Interviewer: The target is a pentapeptide repeat-containing protein from Actinomycetota.

Target sequence: MLDPATRQVADHDLLDLDVLEVADGDLLADWTFERCRFAGADLPGLVTHRVTFSACEFTNTDLAGSRHDGSAFTNCRFPGANLATASFSGCKLTGTDLSGARLLALEVDGGDWSWTNLRQCDLSGRSLGGVRLAHADLDAADLSDADLSGADLSDANLRHADLSGADLRGARIDRAVFDDAVLTGTRIDLGIAVALARARGAEVDPTA

Starting minibinder: MLSLEEFLEWLKGGRMVAFENKEGEVYNVSFYSTGDEDVFKVALIEPEDPDPESEELNEDEVKEFYDELVEEGFEPERL

Structure prediction before any mutation:
Amino acid sequence: MLDPATRQVADHDLLDLDVLEVADGDLLADWTFERCRFAGADLPGLVTHRVTFSACEFTNTDLAGSRHDGSAFTNCRFPGANLATASFSGCKLTGTDLSGARLLALEVDGGDWSWTNLRQCDLSGRSLGGVRLAHADLDAADLSDADLSGADLSDANLRHADLSGADLRGARIDRAVFDDAVLTGTRIDLGIAVALARARGAEVDPTA
Amino acid sequence: MLSLEEFLEWLKGGRMVAFENKEGEVYNVSFYSTGDEDVFKVALIEPEDPDPESEELNEDEVKEFYDELVEEGFEPERL
């Protein structure tokens, strides 16, 4: 179904956005895409504003340099997608699989990245402060020198993650798994230090 | 489609599973263990929900959840 009057598209394969009659190409505002496939679509520099992508596939989609403000990519998949230099501001990516995407120089400003698959992704040096990453799969991700200050990493899988030089101060790490993570030079506060010790089974004596 | 045995094995390996139906409704499942306690975290992921609540299930409960969702037309997939 494609309904321009309500800006809703469902169950479509889209190689570009011309069929949506969006003037001037790359700007989308207030559209909803459900179960759409953008396989091989050429969308570099796409600008979205309050667009919702639900259960969409971006197989081999070129989204290099795209900018997304207040948009949602919920339960989406990006195998082979190019998100190099893309930016996501205040976006929701819950349930989305980014493990097969190119994320070079990705910019993130706030938003909800809970339940994302970021396994083995290169996120080194990224600014992720305050981002909600609850339940994220960050197994073997490169988070070296990343700013994770104030991030919500509750229930996240950080097994084998490289957190060297990362900033975890003020982060929430309840039930996060750090097995085999590299913590060399990782910046922590006392709250994080206590949480890490308790995660390893230590009893912390508050009266000491 | 992941069998029940494959579903449990994938989760216990530290991965996630998504149950999706034809309408695009999705439940995500993850697994947490410290070696002494196995907990399965389940959440319905909706575009308009800014903070989806997770529910904690033990192994018997997650097996029942698997059966119920498969009967309702959801397909489990490795995430």

Designer: All structures and binding outcomes here are computed, not measured.

Interviewer: The first design is p.Met16Gly/p.Leu79Phe, in the binder's loops. Met16 rests on target Trp115 and Asn117, while Leu79 meets target Asp97 and hydrogen-bonds through its backbone to target Arg119. Is the change enhancing, neutral or detrimental?

Designer: Detrimental to predicted affinity. No reliable bound arrangement emerges. Glycine may give up useful packing, but the mutations cannot be judged separately.

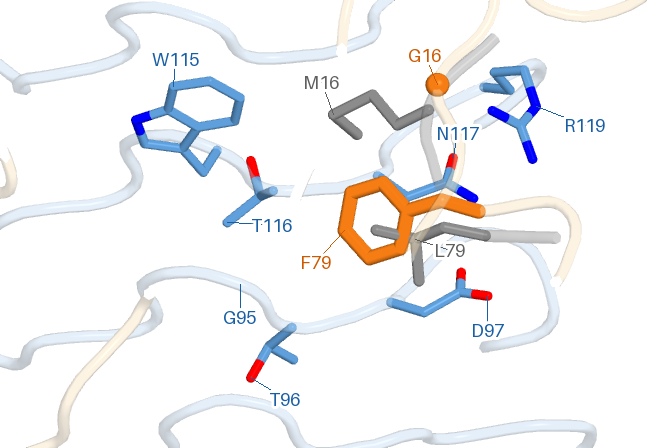
The p.Met16Gly/p.Leu79Phe sites, with old side chains gray, new ones orange, and target residues including Asp97, Trp115 and Arg119 blue. The close-ups each come from a single predicted structure, whose polar contacts are dashed; a bond that most other predictions lack is treated as absent in the text.

Interviewer: In p.Lys22Gln/p.Leu79Glu, that leucine changes along with a loop lysine that grazes target Arg35. Would this hurt the binder's grip?

Designer: Yes, it is predicted to weaken binding, and the binder's placement is uncertain. Glutamate might be repelled by target Asp97.

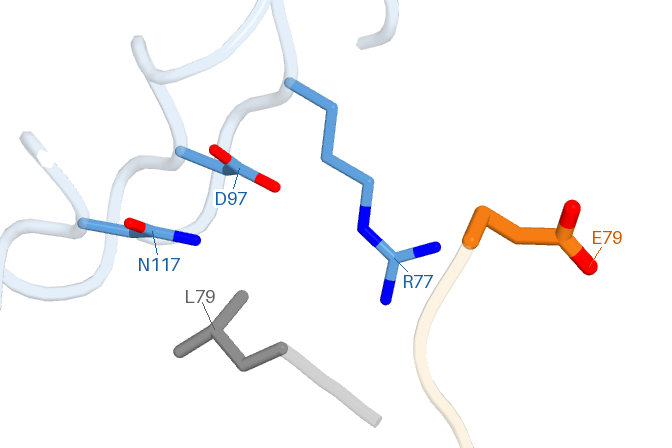
The p.Leu79Glu mutation overlaid on the earlier pose, near target Arg77, Asp97 and Asn117.

Interviewer: Binder loop residue Arg15 forms a salt bridge with target Asp139 and lies against target Arg119. Binder Val29, on strand 2, brushes target Trp115. What is your verdict on p.Arg15Asn/p.Val29Tyr?

Designer: Unfavourable; predicted binding goes down. There is no dependable complex to inspect, though neutral asparagine cannot keep the salt bridge.

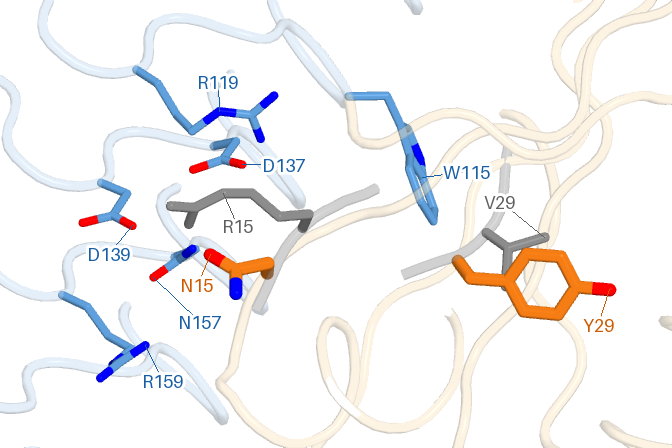
The p.Arg15Asn/p.Val29Tyr sites with target Trp115, Arg119 and Asp139.

Interviewer: In another binder loop, Glu46 skims target Thr74 and Lys92, and Pro47's backbone hydrogen-bonds to that lysine. How does p.Glu46Gln/p.Pro47Leu affect the bound state?

Designer: The modelled bound state is destabilised, with no clear docking position. Losing proline's rigidity may loosen the loop.

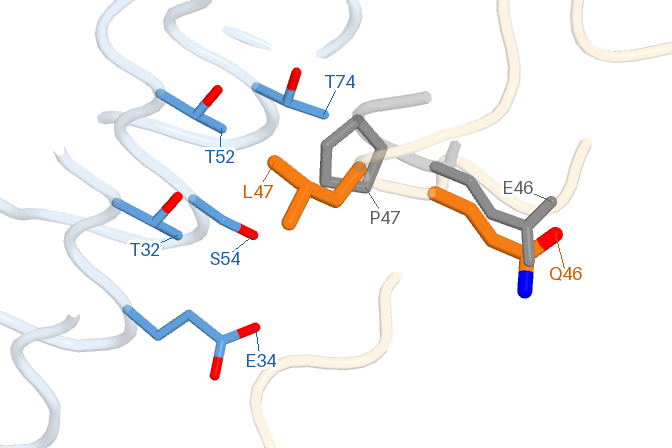
The p.Glu46Gln/p.Pro47Leu sites with target Thr52, Ser54 and Thr74.

Interviewer: Binder Lys41, on strand 3, lies against target His135 and pairs with target Asp155, close to Arg175. With p.Val29Trp/p.Lys41Glu, does the binder hold on as well as before?

Designer: No, it is expected to hold on less well. The contacts are unresolved, but reversing the charge beside target Asp155 plausibly turns attraction into repulsion.

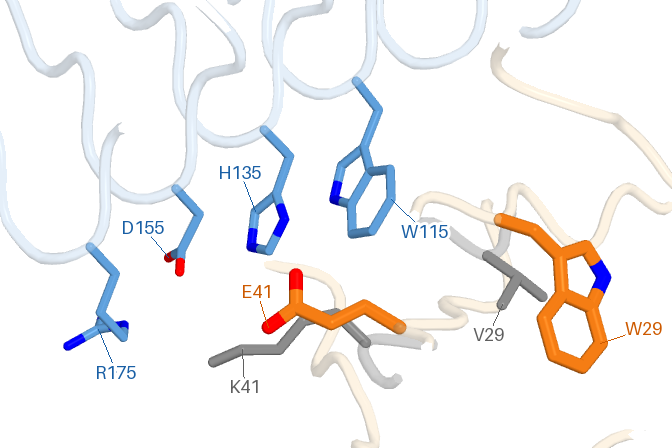
The p.Val29Trp/p.Lys41Glu sites with target Trp115, His135, Asp155 and Arg175.

Interviewer: On the binder's strands, Val26 touches target Asn75 and Ala43 touches target Trp115. Does p.Val26Ala/p.Ala43Glu improve or worsen binding?

Designer: It worsens predicted binding and leaves no trustworthy pose. Trimming valine may cost packing, and glutamate may sit poorly against the aromatic ring.

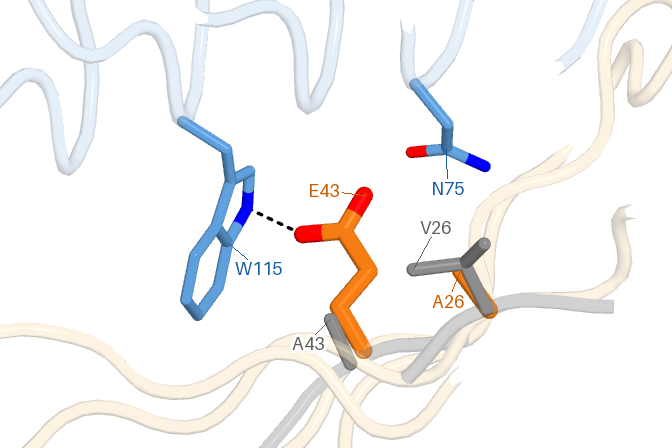
The p.Val26Ala/p.Ala43Glu sites with target Asn75 and Trp115.

Interviewer: How would you classify p.Arg15Gln/p.Ala43Ile, which replaces the arginine paired with target Asp139 and the alanine against target Trp115?

Designer: Detrimental, by prediction, with the binder's position unsettled. Either the lost charge or crowding by isoleucine could be responsible.

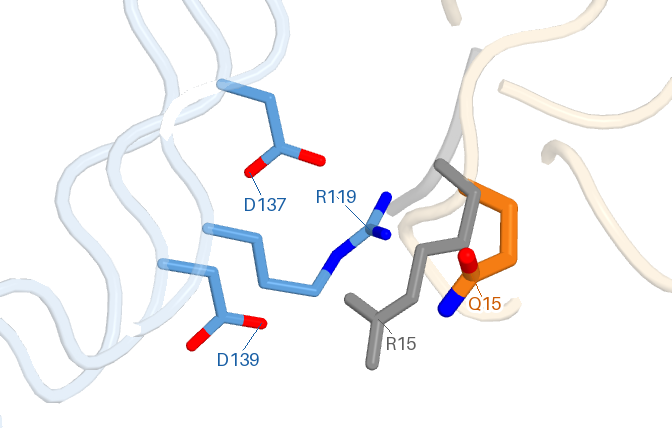
The p.Arg15Gln mutation overlaid on the earlier pose, near target Arg119, Asp137 and Asp139.

Interviewer: Binder loop residue Ile45 nestles against target Thr94, Trp115 and Asn75, with a backbone hydrogen bond to the last, which binder Val26 also touches. Would p.Val26Met/p.Ile45Phe hurt the grip?

Designer: Yes, modelled binding weakens, and no convincing complex appears. The larger side chains may not fit. The starting sequence remains the best design so far.

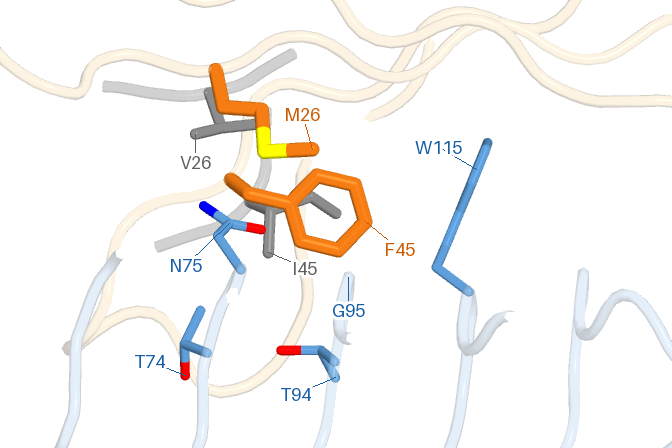
The p.Val26Met/p.Ile45Phe sites with target Asn75, Thr94 and Trp115.

Interviewer: Binder Tyr32, on strand 2, leans on target Arg175. What verdict would you give p.Tyr32Arg?

Designer: Very favourable; predicted binding rises greatly. Arginine hydrogen-bonds to the backbones of target His135 and Asp155 and lies against Asp155, Asn157 and Val177. Its reach and multiple donor groups probably suit those backbone carbonyls. Elsewhere, binder Arg15 gains a salt bridge with target Asp137, while binder Ser30 and Thr34 settle against target Trp115 and Arg175, respectively. This becomes the best design so far.

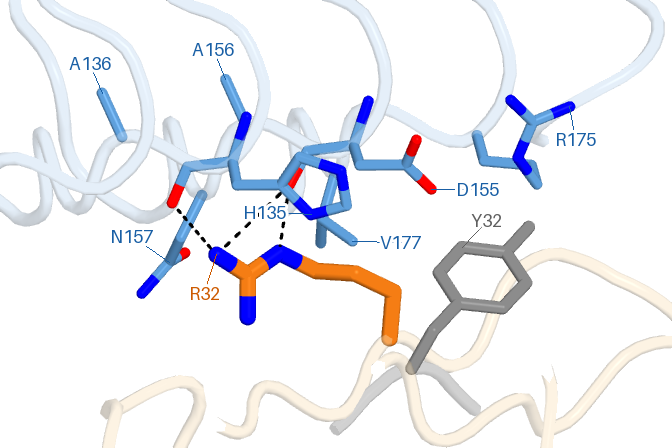
The p.Tyr32Arg site with target His135, Asp155, Asn157, Arg175 and Val177.

Interviewer: Binder Ala18, on strand 1, has no consistent target contact, while loop residue Asp51 forms a salt bridge with target Arg132. How would you characterise adding p.Ala18Phe/p.Asp51Gly?

Designer: The computed bound state is strongly destabilised, and its geometry is unreliable. Glycine removes the charge and may slacken the loop, while phenylalanine could disturb the binder's own packing.

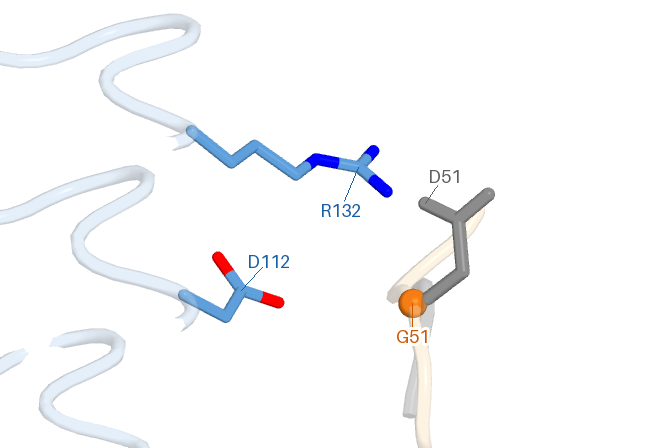
The p.Asp51Gly site with target Asp112 and Arg132.

Interviewer: Binder Asn28, on strand 2, rests on target Trp115, which binder Val29 only brushes. Does p.Asn28Ile/p.Val29Glu hold on as well as the best design so far?

Designer: No, its predicted hold is far weaker, without a credible pose. The pair may upset how this strand meets the tryptophan.

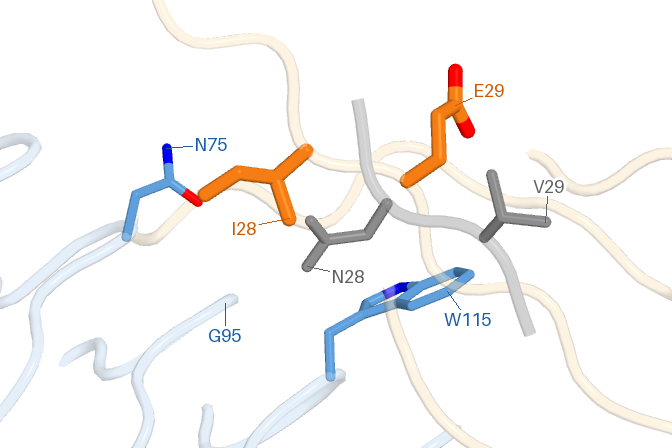
The p.Asn28Ile/p.Val29Glu mutations overlaid on the earlier pose, near target Asn75, Gly95 and Trp115.

Interviewer: Binder Glu20, on strand 1, scarcely reaches target Ala55, and binder Asp51 pairs with target Arg132. Does p.Glu20Arg/p.Asp51Glu improve or worsen binding?

Designer: It improves predicted binding, so both mutations are carried forward. Arg20 hydrogen-bonds to the backbone of target Asn75, and binder Pro52 gains contact with target Thr94. These gains may outweigh two apparent costs: Arg20 approaches the positive target Arg77, and Glu51 touches target Arg132 without the salt bridge. Neither mutation can take sole credit.

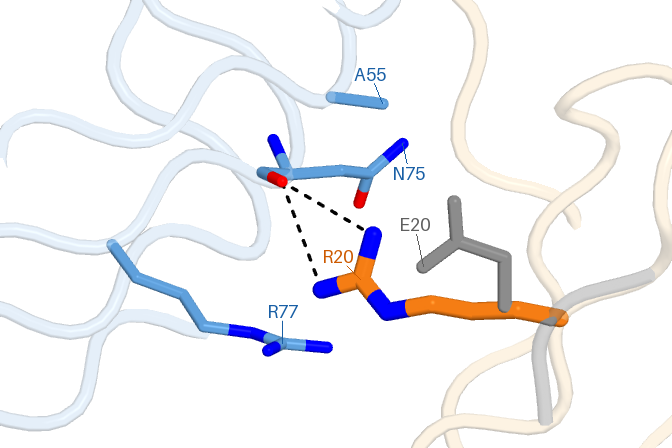
The p.Glu20Arg site with target Ala55, Asn75 and Arg77.

Interviewer: Binder Ser30, on strand 2, touches target Trp115 and hydrogen-bonds to target His135. Binder loop residue Asp49 bonds through its backbone to target Lys92. How would you classify p.Ser30Trp/p.Asp49Ala?

Designer: Highly detrimental to predicted affinity. Ala49 keeps the backbone bond, while Trp30 lies against target His135, Ala136 and Asp155 without serine's hydrogen bond. Binder Pro52 gains contact with target Trp115, but binder Arg15 loses its salt bridges and Arg32 leaves target Asn157. Tryptophan's bulk may shift the interface.

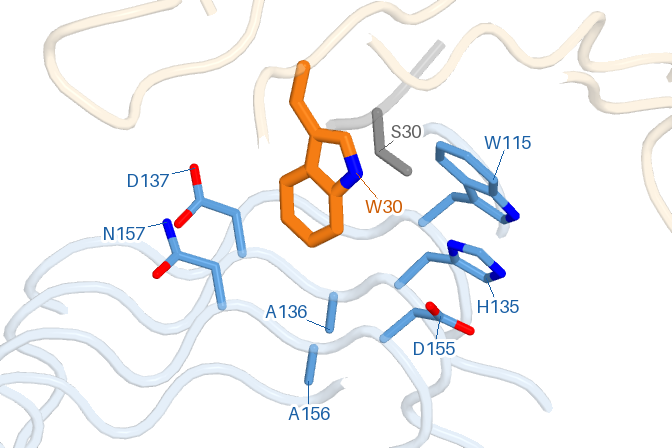
The p.Ser30Trp site with target Trp115, His135, Ala136 and Asp155.

Interviewer: Binder Ser33, on strand 2, grazes target Val177. Binder Leu79 now touches target Asp97 and Asn117, retaining its backbone bond to Arg119. Would p.Ser33Phe/p.Leu79Gln hurt the grip?

Designer: Yes, predicted binding weakens sharply. Phe33 merely skims target Arg159, and Gln79 keeps only target Asn117. Binder Arg15 loses its bridge to target Asp137, and binder Ser30 loses target Trp115 and His135. Leucine may help seat the binder, though it is never changed alone.

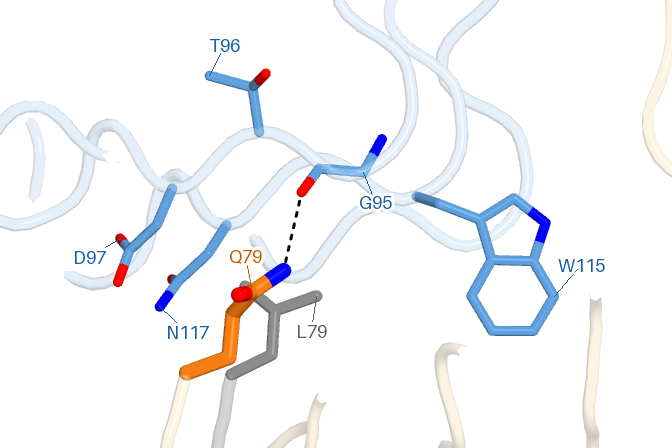
The p.Leu79Gln site with target Gly95, Asp97 and Asn117.

Interviewer: Binder Arg32 bonds to the backbones of target His135 and Asp155 and also touches target Ala156, Asn157 and Val177. Your verdict on p.Arg32Ile?

Designer: Unfavourable; computed binding goes down. Isoleucine touches only target Asp155, and binder Ser30 and Pro52 lose contacts too. Like tyrosine, it lacks arginine's array of hydrogen-bond donors, which probably anchors this region. Arginine stays.

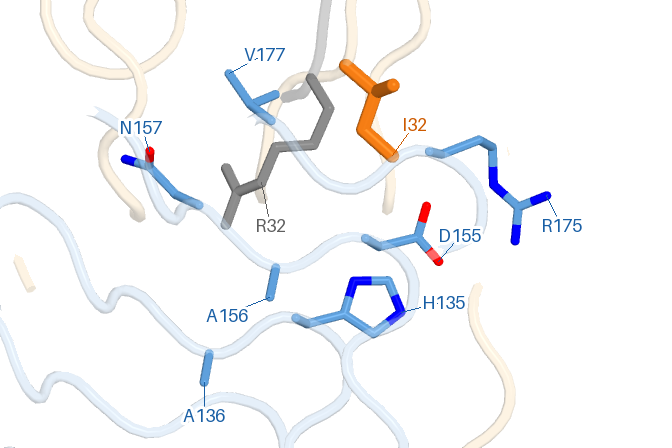
The p.Arg32Ile site with target His135, Asp155, Asn157 and Val177.

Interviewer: Binder Gly13, in helix 1, lightly touches target Asn157, and binder Met16 rests on target Trp115 and Asn117. What does p.Gly13Ala/p.Met16Ile do to the bound state?

Designer: The modelled bound state is stabilised, and both mutations are kept. Ala13 still only grazes target Asn157, and Ile16 retains just target Trp115. Binder Gly35 gains a backbone-to-backbone hydrogen bond with target Ala199, while binder Leu79 adds contact with target Gly95 and a backbone bond to Asn117. Alanine may steady the helix, and isoleucine may preserve packing that glycine could not, but their contributions are not separated.

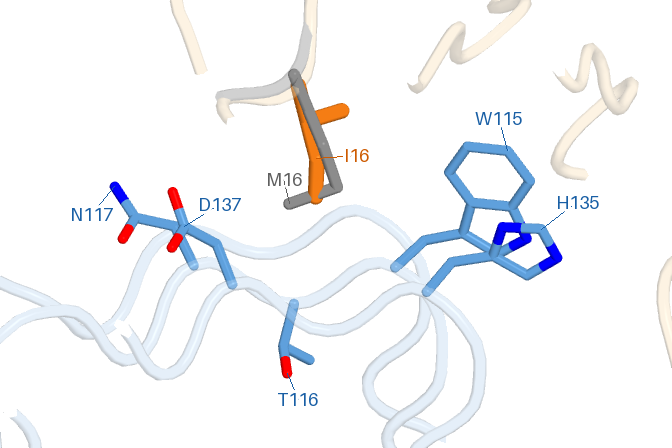
The p.Met16Ile site with target Trp115, Asn117 and His135.

Interviewer: Which design is best overall?

Designer: The one carrying p.Gly13Ala/p.Met16Ile/p.Glu20Arg/p.Tyr32Arg/p.Asp51Glu. Its predicted binding is far better than the starting design's, and its interface is confidently modelled.

Its sequence: MLSLEEFLEWLKAGRIVAFRNKEGEVYNVSFRSTGDEDVFKVALIEPEDPEPESEELNEDEVKEFYDELVEEGFEPERL

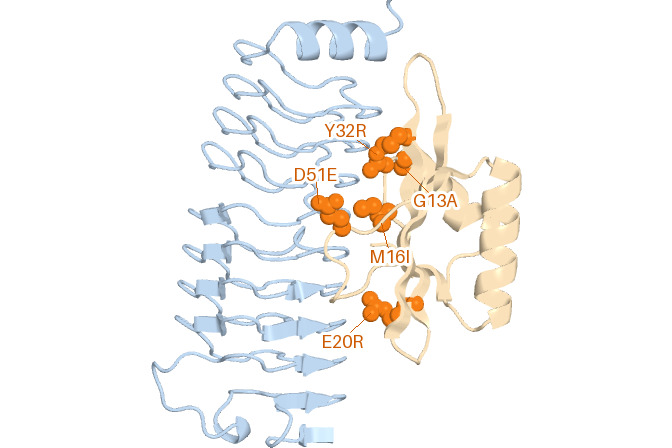
The whole final complex, with the target pale blue, the binder pale orange, and side chains that differ from the start as orange spheres.

Interviewer: What does this target want from a binder?

Designer: The predictions most clearly favour arginine at binder position 32, reaching the backbone of target His135 and Asp155. The other preferences come from paired mutations and are less certain.

Around target Trp115, they favour small binder residues at 30 and 43, asparagine at 28, and aliphatic side chains at 16 and 45, with valine at 26 beside target Asn75. They also favour positive binder residues at 15 and 41, facing target Asp137, Asp139 and Asp155, an acidic residue at 51 beside target Arg132, and leucine at 79 near target Asp97.

They argue against extra bulk at binder positions 30, 43 and 45, glycine at 16 or 51, neutralising 15, and negative charge at 41, 43 or 79.